# Mutating a minibinder against an Opitutaceae DUF1579 protein

The target is a DUF1579 domain-containing protein from unclassified Opitutaceae, possibly just one domain of it.

Target sequence: MSPVSSAPPPPAEIHDFDFWLGSWEVVTPDGKLVGHNHIEAILGGRVLRENYTTPGTYAGRSFNIYNAAAQRWEQYWVDVTGLALHLTGGLNPAGQMVLQGKRVTPAGTSIVDRITWTPQADGTVRQFWETSSDGGETWAPAFDGRYRPVAPPTP

The starting design is a helical minibinder of 93 residues: GLEARQKLMARMVKRAQAKILREGSPKQRKLPKEEPMFKNFLREVLERVAALNRDFTVEELDPVLDKFGLDFTQEDKEIAVKIFNEVKKEELQ

Predicted complex (target, then binder):
């Protein structure tokens, strides 16, 4: 006999990306501050919302969800330059979140994006973004950032 | 087709980098060597430049500079935009 619930229990995978929650300074490998990122759980903990800003005019937002029906994580990213990404994937055996997706560029070329988030033992997170213009045979770095924790923004 | 567009973009990135090395400010001329993501920056800008039926502007350059953490003076931005529009004209004519 089990209690009747109007909602199924959330899959355990909804917590796979929890290491990314928080407020972060984002720095390059040589220590240059490039932006701030705030990731919070919304919609009852089912979605991680990303809010990326810079000292200048660049900004972007994403929603991240574990799609239980498809058994995969999905990210939907948009930014001020008009870039829109749909990435899918999940945790690999090393505990990194790896998301990938194909897009058509403004000039009509085809690019595959691959982004890897790696939680670090010191509480930081590495975000490594690669692109491929040959269908995933070779990859070039597009962004390599270290997330360093900061205090959350004041409500 | 797709192959032609990929080859065009590769040529535009290569030409833009060459022009920056020759015609950029002293600071800009160092970027290909000193900024590991500089070719990715060029590609992102030139994808947008190639998609326009008009000249690309400094205002449109600003968010891409910010995305890559590149600090250009107003004069540097004007040099860069001029170069990028020249590359488009040369490659798409």
């Amino acid at each position: 006999m089990s209690p009747v619930s109007s909602a199924p229990p959330p899959p355990a995978e909804i917590h796979d990306f929890d290491f990314w929650l928080g407020s972060w300074e984002v720095v390059t490998p040589d220590g240059k501050l490039v932006g701030h990122n705030h990731i919070e759980a919304i919609l009852g903990g089912r979605v991680l919302r990303e809010n990326y800003t810079t000292p200048g005019t660049y900004a972007g937002r994403s929603f991240n969800i574990y799609n239980a029906a498809a058994q995969r994580w999905e990210q939907y990213w948009v930014d001020v330059t008009g870039l829109a990404l749909h990435l899918t994937g999940g945790l690999n055996p090393a505990g990194q979140m790896v998301l990938q997706g194909k897009r058509v560029t403004p000039a009509g070329t085809s690019i595959v994006d691959r982004i890897t988030w790696t939680p670090q033992a010191d509480g930081t997170v590495r975000q490594f973004w690669e692109t491929s213009s040959d269908g995933g045979e070779t990859w070039a770095p597009a962004f390599d950032g270290r997330y360093r924790p900061v205090a959350p923004p004041t409500p | 087709g797709l192959e032609a567009r990929q080859k065009l973009m590769a040529r535009m990135v290569k030409r833009a980098q060459a022009k920056i090395l020759r015609e950029g400010s002293p600071k800009q001329r160092k970027l290909p060597k000193e900024e590991p993501m500089f070719k990715n920056f060029l590609r992102e800008v030139l994808e947008r430049v190639a998609a326009l039926n008009r000249d690309f502007t400094v205002e449109e350059l600003d968010p891409v500079l910010d995305k890559f953490g590149l600090d250009f003076t107003q004069e540097d931005k004007e040099i860069a935009v001029k170069i990028f529009n020249e590359v488009k004209k040369e490659e798409l004519q």

Its first helix lies against target G108, T109 and S110. Its third helix runs from target P141, A142 and F143 to T105, P106 and A107, and also reaches T81. Its fourth helix rests on the target loop around Y58.

All structures here, and all verdicts on whether binding rises, falls or holds, come from computation rather than measurement. Each trial mutates the baseline, meaning the best binder so far.

## E47→D

What happens when E47, in the binder's third helix, is shortened to aspartate? The glutamate hydrogen-bonds to target T105, T109 and the A107 backbone, and packs against T105 and P106.

The mutation is predicted to be tolerated, and the baseline stays as it is. D47 keeps all those hydrogen bonds and leans on A107 instead of P106. Either carboxylate seems able to serve the threonine hydroxyls.

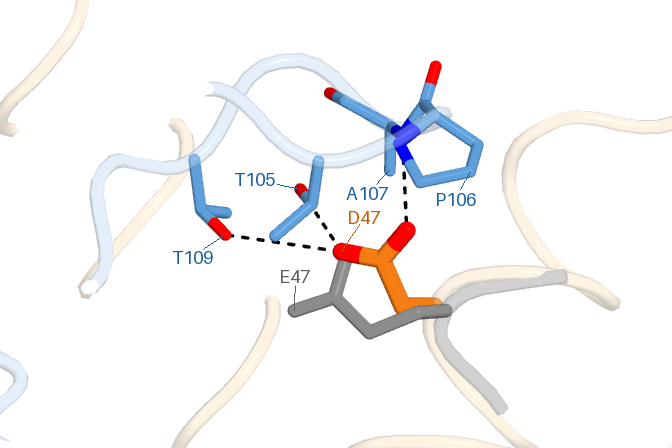
E47→D beside target T105, P106, A107 and T109, with the old side chain gray, the new one orange and target residues blue. In every panel, a dashed line is a polar contact in that particular model; the text follows the consensus of the predictions, so the two can differ.

## L2→W and Q6→M

How does the first helix respond to tryptophan and methionine? Binder L2 rests on target T109 and S110, while Q6 touches T109 and hydrogen-bonds to the S110 backbone.

Computed binding goes down. W2 finds no lasting contact, and M6 touches only target S133. The ring may fit poorly, and methionine cannot replace the amide's hydrogen bond, but their effects cannot be separated.

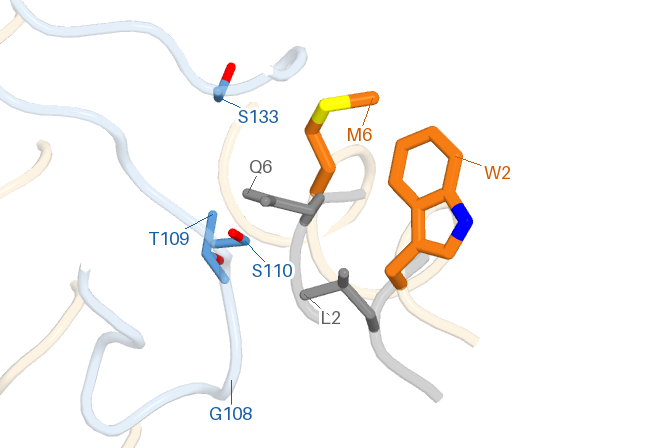
L2→W and Q6→M with target G108, T109, S110 and S133.

## L2→V and R43→D

What about valine in place of L2, together with aspartate in place of R43? The leucine covers target T109 and S110, and the third-helix arginine hydrogen-bonds to T109.

This variant is a poorer predicted binder. Neither new residue holds on to the target, and binder Q6 loses its contacts too. Both side chains may simply be too short.

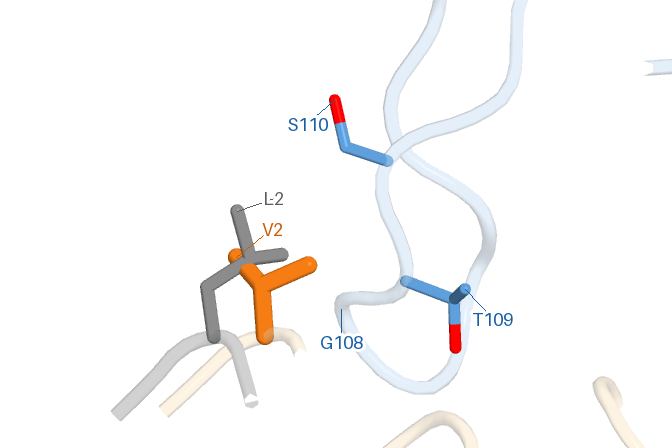
L2→V with target G108, T109 and S110.

## Q6→Y and R48→K

How do tyrosine at position 6 and lysine at 48 compare with the originals? Binder Q6 meets target T109 and the S110 backbone, and R48, in the third helix, hydrogen-bonds to target T81.

The pair is inferior by the score. Y6 packs against T109 and S133 without the S110 hydrogen bond, and binder L2 slips off S110. K48 bonds to the T81 backbone instead. Either altered polar contact could be responsible.

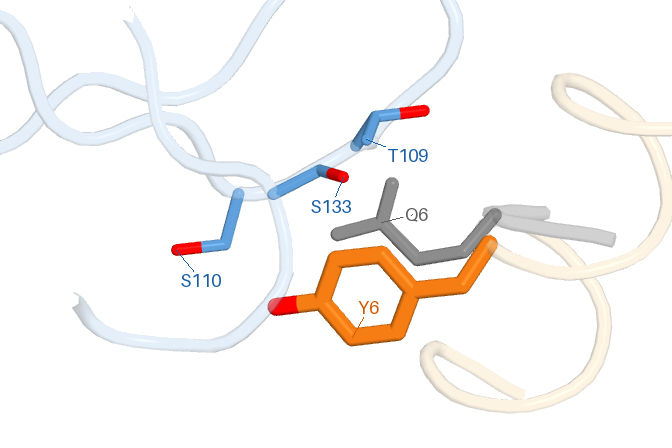
Q6→Y with target T109, S110 and S133.

## N40→F

What does an aromatic ring do at position 40 of the third helix? The binder's asparagine hydrogen-bonds to the backbone of target P141 and touches A142.

The mutation is predicted to be damaging. F40 lies against both residues but cannot make the hydrogen bond, and binder M37 loses its hold on them. This stretch of strand probably suits a compact polar partner better than a bulky one.

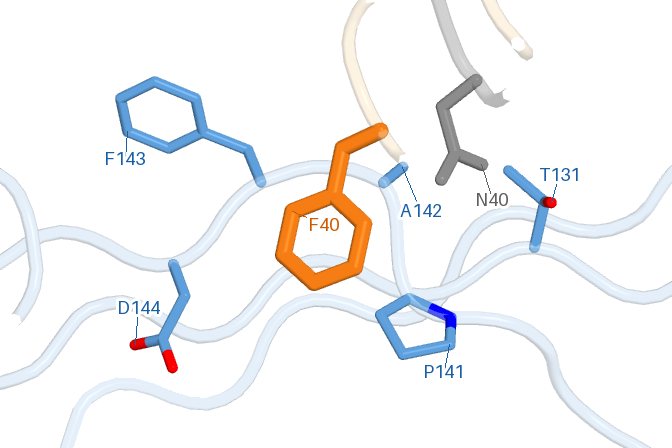
N40→F with target T131, P141, A142, F143 and D144.

## E35→T and E47→L

What follows from threonine at 35 and leucine at 47? Binder E35, in a loop, only grazes target K32, whereas E47 bonds to target T105, T109 and the A107 backbone.

Computed binding goes down sharply, and the binder can no longer be placed reliably on the target. Leucine cannot accept glutamate's hydrogen bonds, which makes it the likelier cause, although E35→T may contribute.

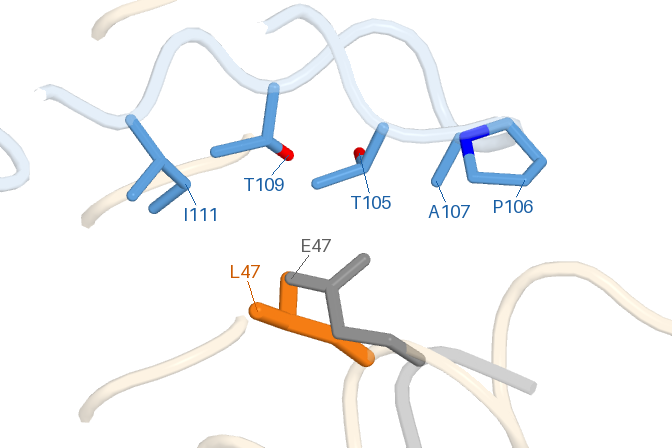
E47→L with target T105, P106, A107, T109 and I111.

## R48→K

What does lysine at 48 do by itself? The binder's arginine there hydrogen-bonds to target T81.

The result is a poorer predicted binder. K48 touches T81 without bonding to it. Lysine does make a backbone bond alongside Q6→Y, yet that variant also falls behind, so arginine's longer reach and broad guanidinium group seem to matter beyond charge alone.

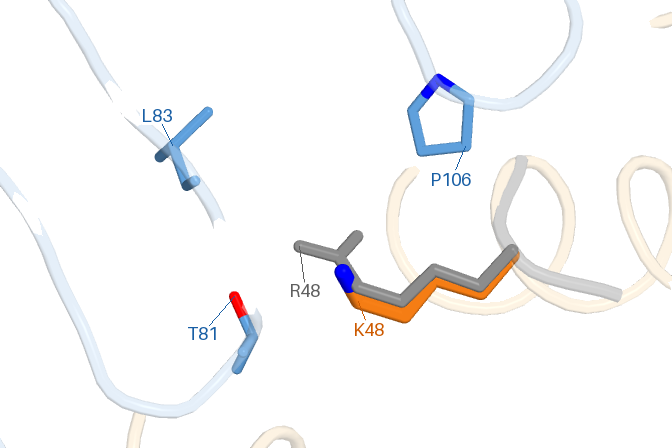
R48→K with target T81, L83 and P106.

## Q6→E and E47→R

What if position 6 turns acidic and position 47 basic? Binder Q6 bonds to the target's S110 backbone, and E47 to its T105, T109 and A107.

The combination is predicted to be severely damaging, and no trustworthy bound arrangement emerges. Arginine puts a large hydrogen-bond donor where an acceptor sat, which plausibly disrupts the site. Q6→E may share the blame.

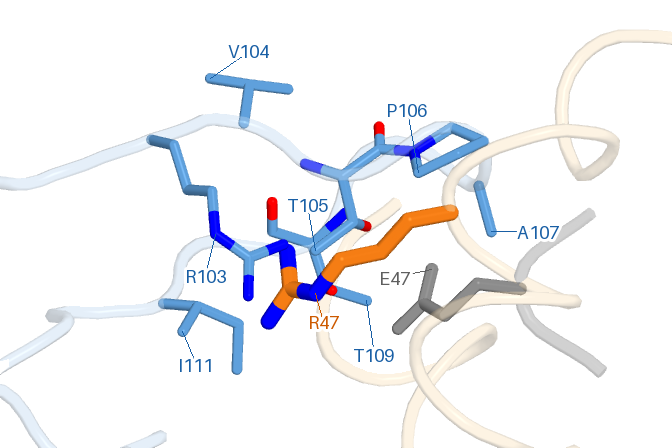
E47→R, laid onto the earlier design's pose, with target R103, V104, T105, P106, A107, T109 and I111.

## P32→L and E60→D

What comes of mutating binder P32, in the second helix, and E60, in the fourth? Neither is in regular contact with the target.

Computed binding goes up, and both mutations enter the baseline. L32 and D60 also stay clear of the target. Elsewhere, binder R43 now packs against target I111 and E47 against T109, while P63 leaves T81. These shifts do not clearly explain the gain, which may come from a subtle change in the binder's own shape.

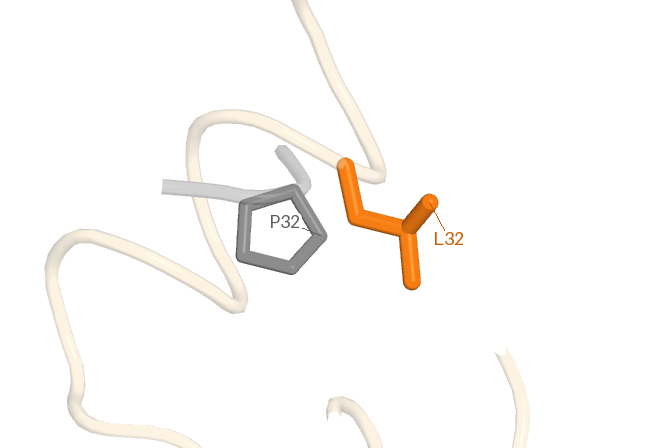
P32→L, with no target residue close enough to be drawn.

## M9→I and K67→M

How does the binder fare with isoleucine at 9 and methionine at 67? M9, in the first helix, brushes target A107 and T109. K67, in the fourth, lies against target Y58 and W129 in the current baseline.

The variant is superior by the score, and both mutations are carried forward. I9 settles onto A107 and T109, and M67 keeps both aromatic partners. Binder E44 gains a salt bridge with target R103, though D66 loses its contacts with target G56 and T57. An uncharged, flexible side chain plausibly suits the two rings better than lysine, but this trial cannot divide the credit.

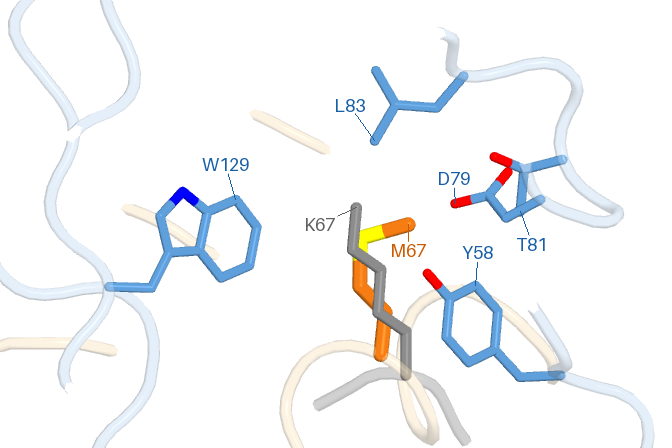
K67→M with target Y58, D79, T81, L83 and W129.

## M67→K and Q74→T

What happens if lysine returns to 67 while Q74 becomes threonine? Binder M67 sits on target Y58 and W129, and Q74, in the fifth helix, makes no lasting target contact.

Computed binding goes down steeply. K67 still reaches both rings and T74 stays off the target, but the salt bridge from binder E44 to target R103 disappears, as does the R43 contact with target I111. Holding a charge against the aromatic patch may be costly.

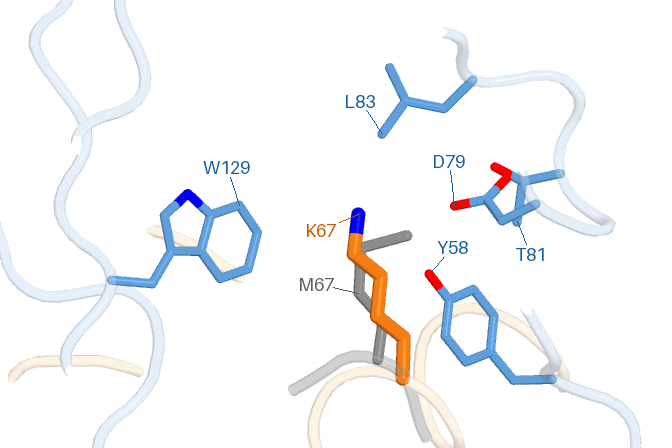
M67→K with target Y58, D79, T81, L83 and W129.

## M67→K and E86→D

And what if that lysine is paired with aspartate at 86? Binder M67 contacts target Y58 and W129, while E86, in the fifth helix, has no regular target partner.

This is a far poorer predicted binder. K67 touches only Y58, D86 makes no contact, and the E44 bridge to target R103 is again lost. Two large drops sharing M67→K point to the methionine as important, although it is never changed alone.

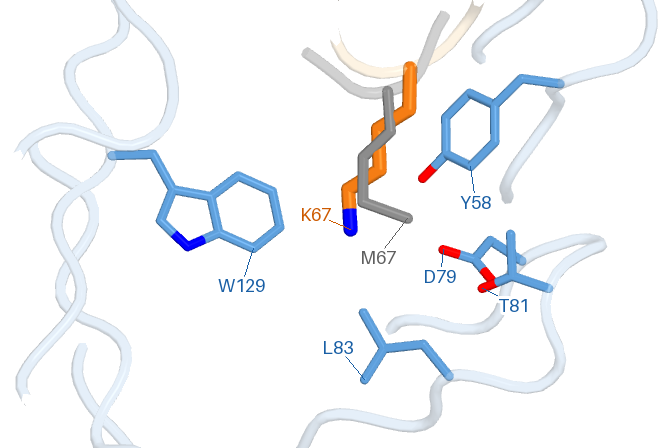
M67→K with target Y58, D79, T81, L83 and W129.

## Q74→T and K82→A

What is the effect of threonine at 74 with alanine at 82? Binder Q74 and K82 both belong to the fifth helix, and neither engages the target.

Computed binding is essentially unchanged, so the baseline stands. The new residues also stay off the target. Since Q74→T appears harmless here, M67→K becomes the stronger explanation for the drop when those two are combined.

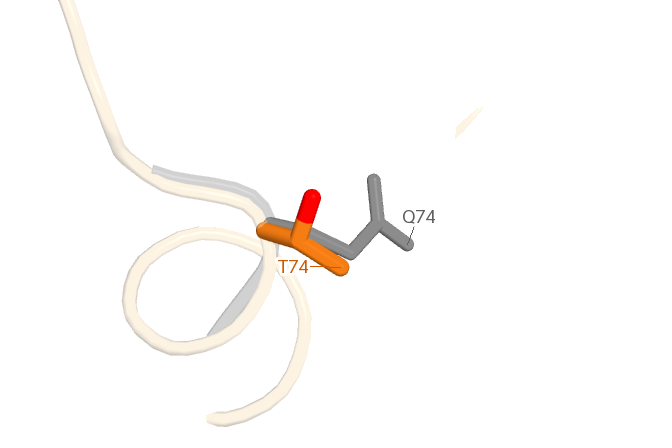
Q74→T, with no target residue close enough to be drawn.

## E47→D on the current baseline

How does aspartate at 47 behave now that the binder carries L32, D60, I9 and M67? Here E47 hydrogen-bonds to and packs against target T105 and T109, with no bond to A107.

The mutation is predicted to be advantageous and joins the baseline. D47 keeps both threonine hydrogen bonds and adds one to the A107 backbone. It also packs against A107, as binder A51 now does. The shorter side chain probably lets this loop sit closer. In the starting design glutamate already makes the backbone bond, which may be why the same mutation is neutral there.

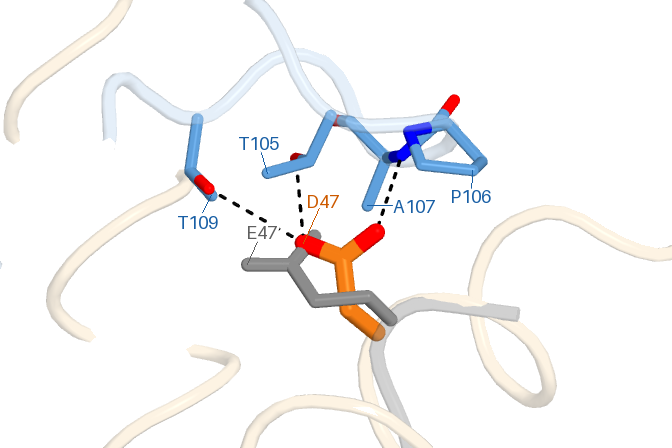
E47→D with target T105, P106, A107 and T109.

## D71→E

What does lengthening D71 do? This residue, in the loop after the binder's fourth helix, forms a salt bridge with target K32.

The mutation is predicted to be tolerated without a clear gain, and is not kept. E71 preserves the bridge and adds packing against K32, while binder D66 loses touch with target T54. A flexible lysine can presumably meet either acid.

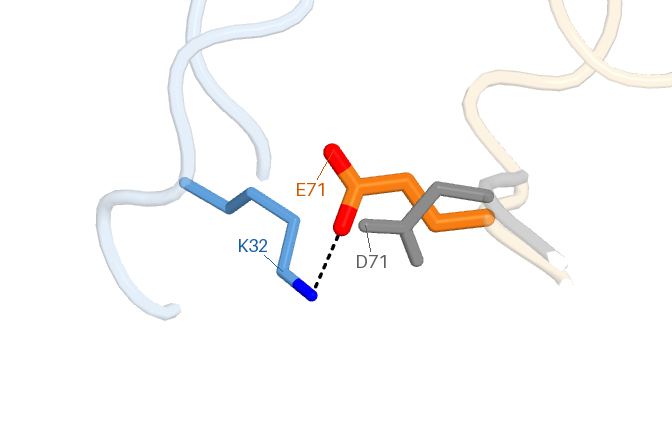
D71→E with target K32.

## R43→P

What does proline do at position 43, within the third helix? Binder R43 packs against target I111, though it also sits near the positive charge of target R103.

The variant is far inferior by the score and is not kept. P43 has no lasting target contact, binder N40 leaves target T131, and Q6 loses its hydrogen bonds to target T109 and S133. Proline likely distorts this central helix, outweighing any relief of charge repulsion. The earlier variant with D43 also fares worse, so arginine's reach may matter too.

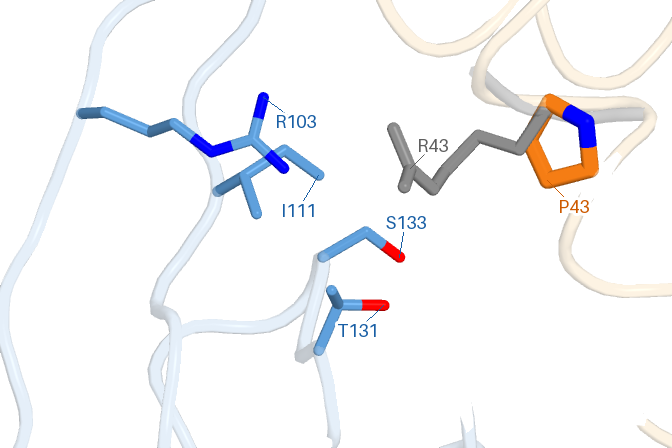
R43→P with target R103, I111, T131 and S133.

## The best design

The best design carries M9→I, P32→L, E47→D, E60→D and K67→M. It is a far better predicted binder than the starting design, and its interface is modelled with confidence.

Final sequence: GLEARQKLIARMVKRAQAKILREGSPKQRKLLKEEPMFKNFLREVLDRVAALNRDFTVEDLDPVLDMFGLDFTQEDKEIAVKIFNEVKKEELQ

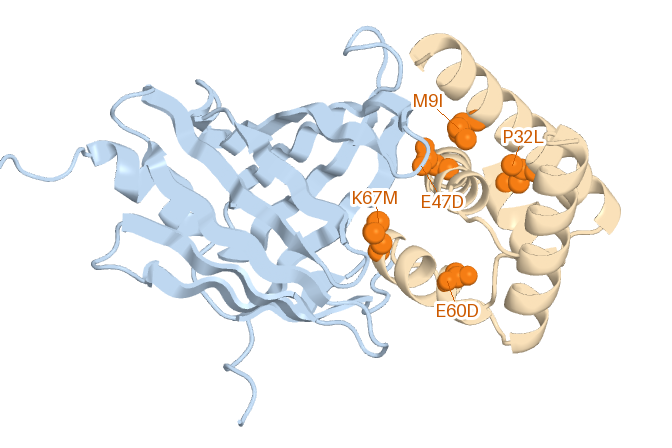
The whole final complex, with the target pale blue, the binder pale orange and the side chains that differ from the start as orange spheres.

## What does this target want from a binder?

The predictions favor a carboxylate at binder position 47, facing target T105, T109 and the A107 backbone, with aspartate preferred in the improved design. They also favor methionine over lysine at 67, against target Y58 and W129.

Along the third helix, they favor asparagine at 40 for the target's P141 backbone, arginine at 43 against I111, and arginine at 48 for T81. Acidic residues at binder 44 and 71 pair with target R103 and K32, and either acid serves at 71. In the first helix, leucine at 2 and glutamine at 6 hold target T109 and S110, though these positions are only tested in paired mutations.

The predictions disfavor proline at 43, phenylalanine at 40 and lysine at 48. They also argue against leucine or arginine at 47, each seen only alongside another mutation. Positions away from the interface can matter as well, as L32 and D60 together show, while the tested changes at 74 and 82 make little difference.